User: What is the target, and where does the binder sit on it?

Advisor: It is a winged helix-turn-helix transcriptional regulator from Verrucomicrobiaceae, possibly just one domain. The site is mostly helical, with basic side chains around a small nonpolar patch. All structures and binding outcomes here are computed, not measured.

User: Here is the target: MSSSSRPCPALIARQASVFKALAHPGRMAMVHALADGPLPATQLATIAGCTPPTASRHLAVLRVAGVLRDERRGQQVFYHLSYPCVLSFAECIEHTEPDHQSSTPCCA

And the starting 89-residue minibinder: PLSEELIEALLRFFERMMEENADSPRAQRFLERMRRRLRTEPFDSAAEVLSAADEVLEEELPDDEARADRLFSELVAFLEAWEERQAAQ

The two are predicted to dock like this:
């Protein structure tokens, strides 16, 4: 039988690490760009509005955190979003305004 | 969390990079900030070290992208080599 338990410290640390990797506007822009499929680094740099060296660093942070994976296609590397659920969380933030006005029922 | 062995190895790595970049006061500030953060903050993964490095590089070396890219790439290479050695043991 499964038992009730808190997430282990290693899982909590991994989750926090993923969110820290996402905590940059340029990196979030890259994640949004990948919503519709994989893209090469050059397009991600353009979309995020950063130079190729800066984009390379952002992609490395995201890759090492496990947010992206890379796929070599001939001479190009394409990046895939490993956690598409990040976009669902971002959508929640987009549609919910913090502490703005309480027209939403406070309980159910 | 990072092992004590990896933390010490990273501190030595940053010290070596300071020697190799003695001609750049901004690189010195980046490397010293990373050494200080490594001693005072709990890092739980290599990705967190890289994220901190990217943040500090953006603040200290915004106008010297070639140096920033080289410093960051050397850090990535160091961490990947470390991981390889641990997997082989």
């Amino acid at each position: 039988m499964s038992s009730s338990s808190r997430p282990c410290p290693a899982l909590i640390a991994r989750q926090a690490s993923v969110f820290k990797a996402l905590a940059h506007p340029g990196r979030m822009a890259m994640v949004h760009a990948l919503a519709d499929g994989p893209l090469p680094a050059t397009q991600l740099a353009t979309i995020a509005g950063c130079t190729p060296p800066t984009a390379s660093r952002h992609l490395a942070v995201l890759r090492v955190a496990g947010v992206l994976r890379d796929e070599r296609r001939g001479q190009q590397v394409f990046y895939h979003l490993s956690y598409p659920c990040v976009l669902s969380f971002a959508e929640c933030i987009e549609h919910t305004e913090p502490d703005h006005q309480s027209s939403t029922p406070c309980c159910a | 969390p990072l092992s004590e062995e990896l933390i010490e190895a990273l501190l030595r790595f940053f010290e070596r990079m300071m020697e190799e970049n003695a001609d750049s006061p901004r690189a010195q500030r980046f490397l010293e900030r990373m050494r200080r953060r490594l001693r005072t903050e709990p890092f739980d993964s290599a990705a967190e070290v890289l994220s901190a490095a990217d943040e500090v590089l953006e603040e200290e070396l915004p106008d010297d992208e070639a140096r920033a890219d080289r410093l960051f790439s050397e850090l990535v290479a160091f961490l990947e080599a470390w991981e390889e050695r641990q997997a082989a043991q």

What does the binder mutant L50I/E58Q do?

Advisor: It is predicted to be harmless, but no improvement, so the starting design remains the current lead. In binder helix 3, Ile50 rests against target Val64 as leucine does, and Gln58 stays peripheral. Elsewhere, gained and lost contacts appear to cancel.

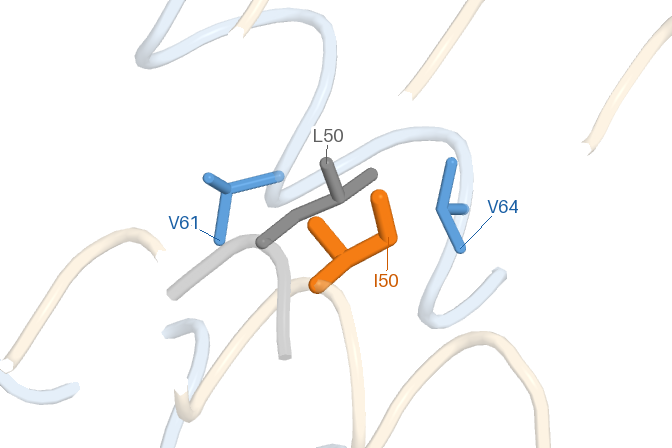
L50I near target Val61 and Val64, with the old side chain gray, the new one orange and target residues blue. Only one of the repeated predictions is pictured each time, with dashes for its possible hydrogen bonds; a bond that most other predictions lack is treated as absent in the text.

User: What about F72D?

Advisor: The mutant is predicted to bind far worse, with no reliable placement on the target. Phe72, in binder helix 4, lies against target Arg57. Aspartate could in principle pair with arginine, but the ring's broad nonpolar surface probably matters more.

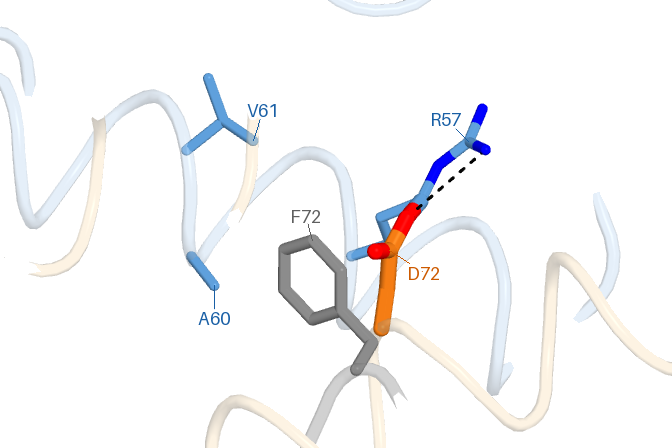
F72D beside target Arg57, Ala60 and Val61.

User: And E58K/F72M/E80R?

Advisor: The modelled interface deteriorates sharply, and the docking becomes uncertain. The binder gives up the Phe72 ring and Glu80's salt bridge to target Arg63, while adding positive charges near a basic surface. Any of these could contribute.

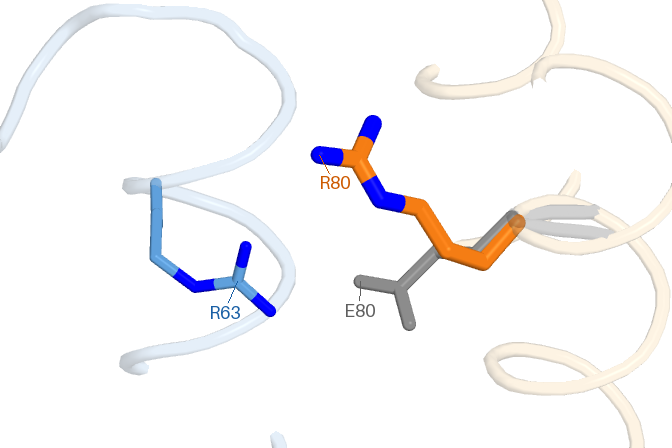
E80R near target Arg63, with the mutant laid onto the earlier design's pose.

User: How does D44Q/E48D fare?

Advisor: It is predicted to bind better and becomes the current lead. The binder's loop residue 44 touches target Ala13 either way. In helix 3, the shorter Asp48 keeps the salt bridge to target Lys20 and adds a hydrogen bond to target Ser17. That may explain the gain, though neither mutation is tested alone.

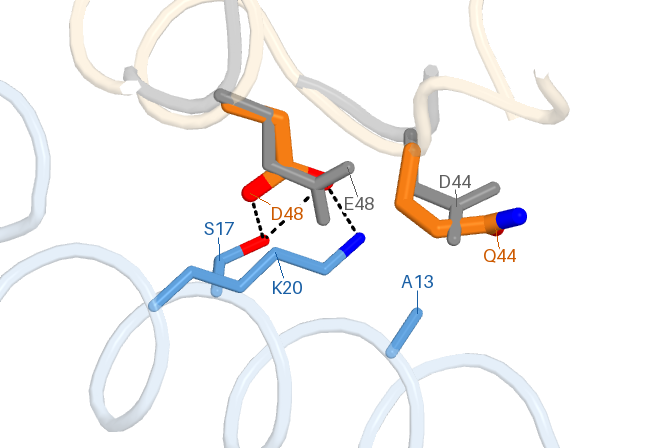
D44Q/E48D with target Ala13, Ser17 and Lys20.

User: What happens with A46L/A47I/F72M?

Advisor: These are predicted to destabilize the complex severely, leaving no trustworthy pose. In the current lead, Ala47 nestles against target Val64 and Ala65, and Ala46 grazes Val64. Larger residues may not fit there, but the loss of binder Phe72 could also be responsible.

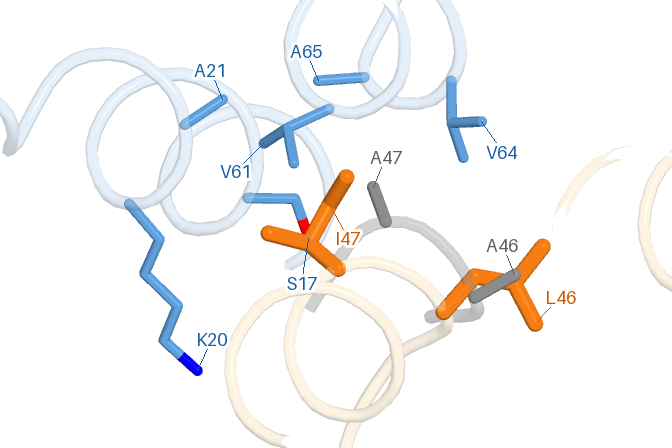
A46L/A47I near target Val61, Val64 and Ala65.

User: And E65L?

Advisor: It is predicted to be harmful. Glu65, in binder helix 4, both touches and hydrogen-bonds to Thr51 in a target loop. Leucine keeps the touch but cannot form the bond, suggesting that this spot favors a polar partner.

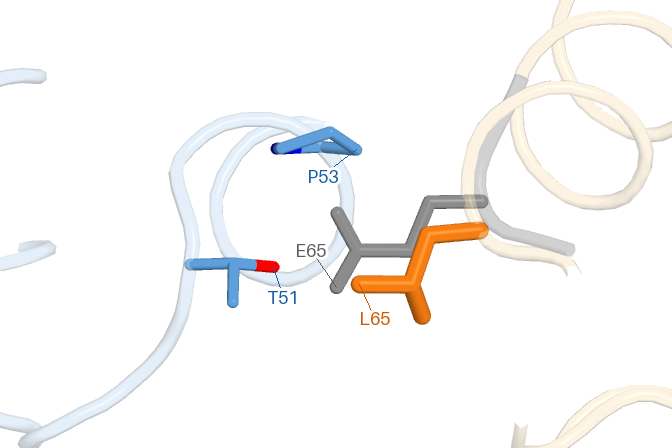
E65L beside target Thr51 and Pro53.

User: What does D69L do?

Advisor: The modelled interface improves, making this the current lead. Asp69, in binder helix 4, only brushes target Pro53, whereas leucine settles against Pro53 and Ser56. Proline's nonpolar ring likely suits a hydrocarbon neighbor. Binder Glu65 also gains a hydrogen bond to target Thr54.

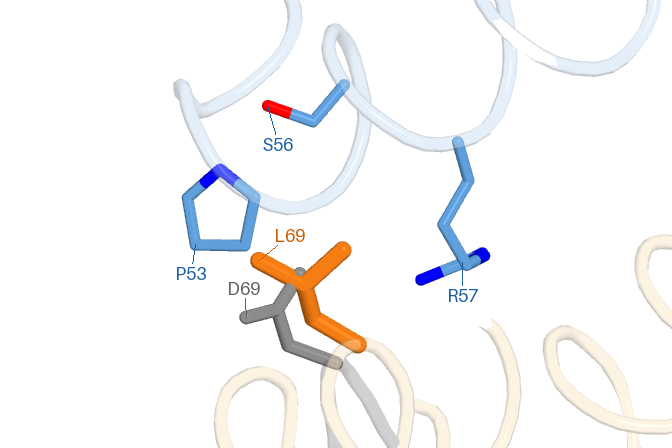
D69L with target Pro53, Ser56 and Arg57.

User: How about L57M?

Advisor: Predicted binding is essentially unchanged, so the current lead stays. Methionine in binder helix 3 lies more fully against target Arg57 than leucine does, but binder Leu69 loses contact with target Ser56, perhaps offsetting that.

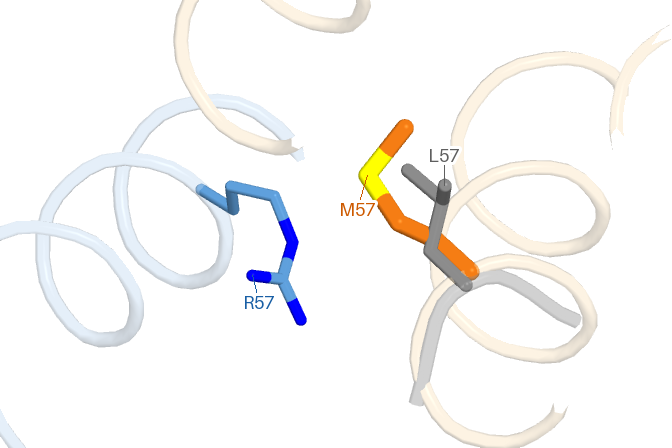
Binder L57M next to target Arg57.

User: And S45V/L50W/F72L?

Advisor: This mutant is predicted to bind much worse and finds no dependable pose. Valine cannot make Ser45's hydrogen bond to target Ser17, tryptophan may crowd target Val64, and leucine replaces a ring that now spans target Arg57, Ala60 and Val61. Their separate effects are unknown.

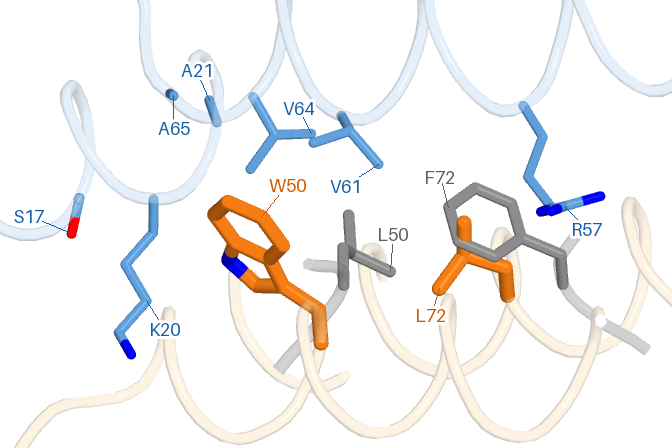
L50W/F72L amid target residues including Arg57, Val61 and Val64.

User: What comes of L69F/F72D?

Advisor: The pair is predicted to be very harmful. Binder Phe69 keeps leucine's contacts with target Pro53 and Ser56, but Asp72 touches only target Arg57, losing Ala60 and Val61. Given the earlier result for F72D alone, that mutation is the likelier cause.

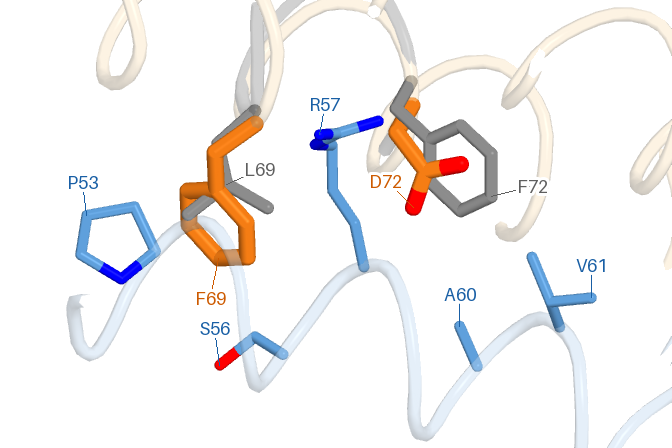
L69F/F72D with target Pro53, Ser56, Arg57, Ala60 and Val61.

User: What about L11I/S51V/L57M?

Advisor: Together they are predicted to stabilize the complex, and all three pass into the current lead. Binder residue 11, in helix 1, has no lasting target contact, and residue 57 skims target Arg57 before and after. Val51, in helix 3, lightly touches target Lys20, Ala21 and Val61, as serine does, plus Arg27. It may fill that space better, but these faint contacts do not settle the cause.

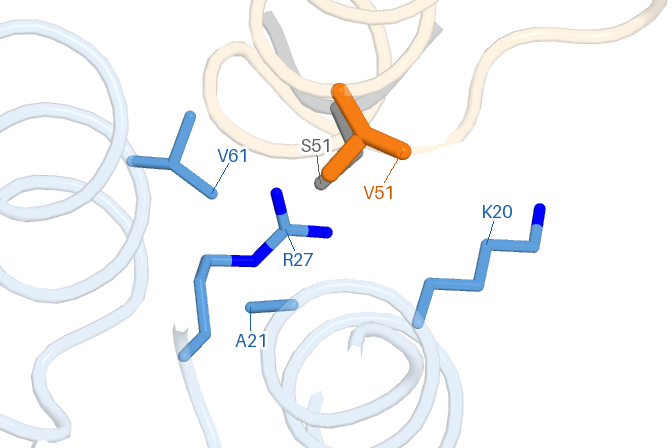
S51V among target Lys20, Ala21, Arg27 and Val61.

User: And D48Y/D54T/E58D?

Advisor: The modelled interface holds about level, and the current lead is kept. Tyr48 trades polar bonds for packing against target Ser17 and Lys20. Thr54, in binder helix 3, gives up salt bridges to target Arg27 and Arg57, and Asp58 falls out of contact. Binder Glu65 also leaves target Thr51. New packing may compensate, but the contacts do not explain so mild a result.

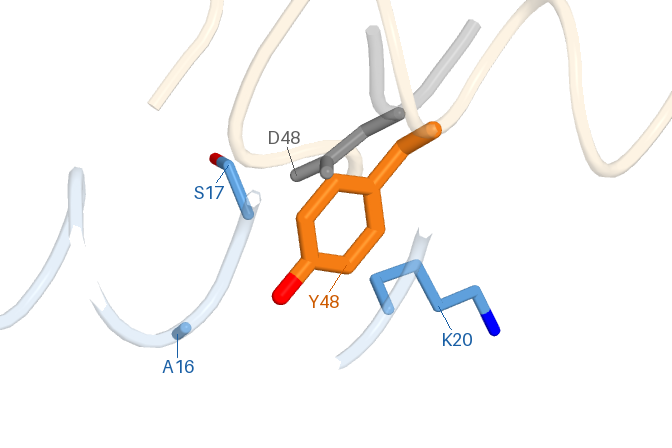
D48Y near target Ala16, Ser17 and Lys20.

User: What does D54N do?

Advisor: It is predicted to be harmless, without displacing the current lead. Asparagine replaces the two salt bridges with hydrogen bonds to target Arg57 and His58, while binder Phe72 loses some packing. A charge at binder position 54 seems dispensable.

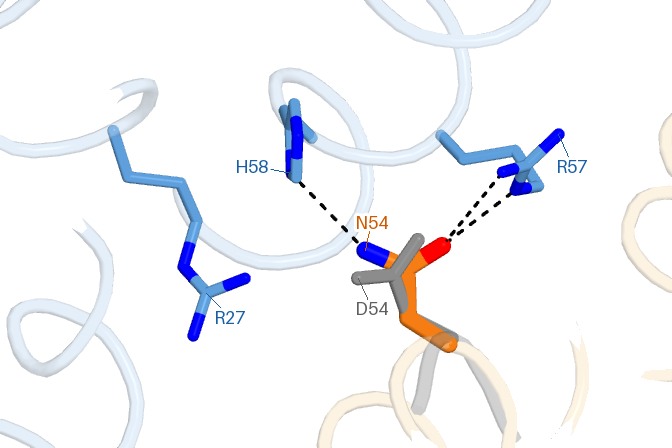
D54N with target Arg27, Arg57 and His58.

User: How does V51A fare?

Advisor: The mutant is predicted to bind worse. Alanine still grazes target Lys20, Arg27 and Val61 but no longer reaches Ala21. This supports the idea that valine's extra bulk fills useful space.

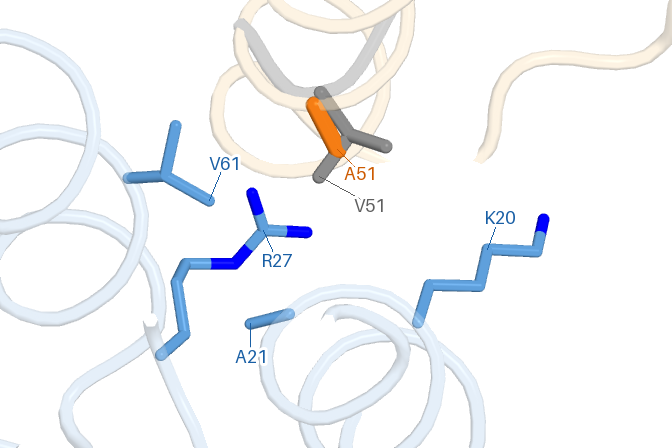
V51A among target Lys20, Ala21, Arg27 and Val61.

User: And D54E?

Advisor: Predicted binding hardly moves, so Asp54 stays. The longer glutamate keeps the salt bridge to target Arg57, loses the one to Arg27 and leans on His58. Binder Phe72 slips off target Ala60. Position 54 again appears tolerant.

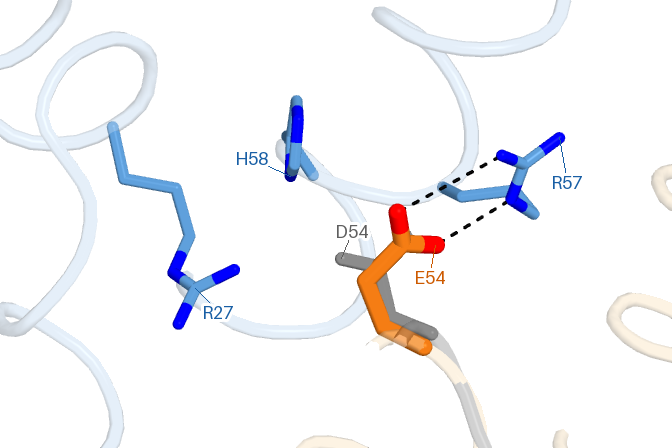
D54E beside target Arg27, Arg57 and His58.

User: What happens with V51E?

Advisor: It is predicted to destabilize the complex greatly. Glutamate gains a salt bridge to target Arg27 but presses against Val61, which binder Phe72 stops touching. Placing a charge against that nonpolar residue probably costs more than the bridge repays.

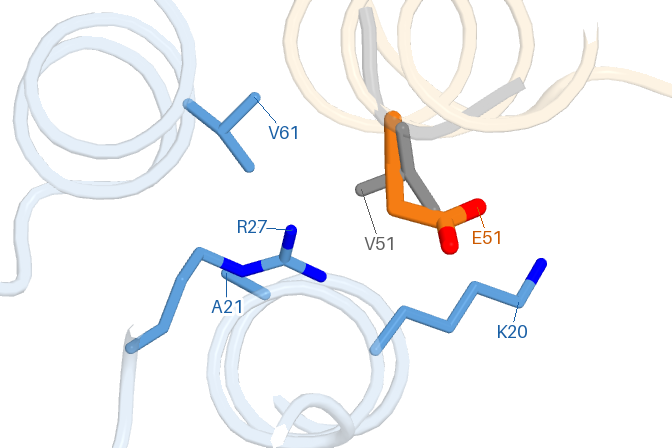
V51E with target Lys20, Ala21, Arg27 and Val61.

User: And A47G/L50Y/E80A?

Advisor: The modelled interface deteriorates badly. Gly47 loses target Ala65 and scarcely reaches Val64, Tyr50 keeps Val64 but loses Val61, and Ala80 cannot bridge to target Arg63. Binder Phe72 also leaves Val61. With so much lost at once, no single mutation can be blamed.

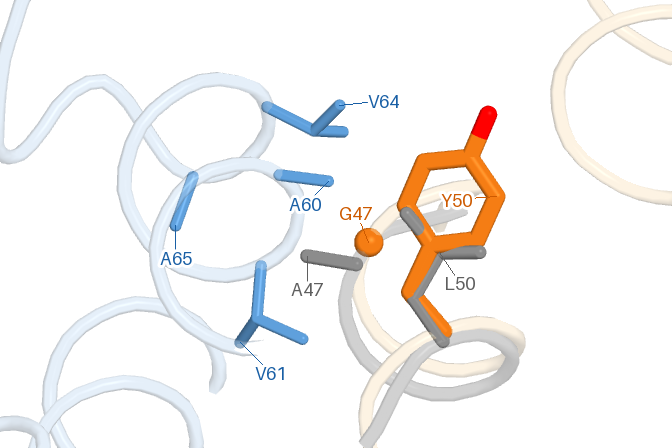
A47G/L50Y near target Ala60, Val61, Val64 and Ala65.

User: Which design comes out best overall?

Advisor: The one carrying L11I/D44Q/E48D/S51V/L57M/D69L. It is predicted to bind far better than the start, with a confidently modelled interface.

Its sequence is: PLSEELIEALIRFFERMMEENADSPRAQRFLERMRRRLRTEPFQSAADVLVAADEVMEEELPDDEARALRLFSELVAFLEAWEERQAAQ

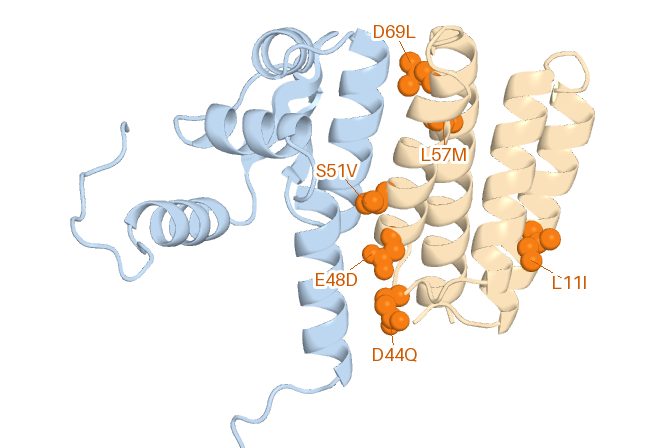
The final complex, with the target pale blue, the binder pale orange and side chains that differ from the start as orange spheres.

User: So what does this target want from a binder?

Advisor: The predictions favor a nonpolar center. Binder Phe72 covers target Arg57, Ala60 and Val61, and every mutant lacking it is predicted to bind far worse. Small Ala47 and aliphatic Leu50 cover the patch around target Val64. Leucine suits binder position 69, against target Pro53, and valine does better than alanine or glutamate at binder position 51.

Around that center they favor polar partners: binder Glu65 for target Thr51, Ser45 and Asp48 for target Ser17, Asp48 also for target Lys20, and Glu80 for target Arg63. Of these, only Glu65 is tested alone, and position 48 accepts tyrosine in one combination. Binder position 54 takes aspartate, asparagine or glutamate about equally well.

The predictions argue against acids at binder positions 51 and 72, despite the nearby arginines, and against leucine at 65. Resizing residue 47 or putting a large aromatic at 50 also looks risky, though that evidence comes only from combined mutations.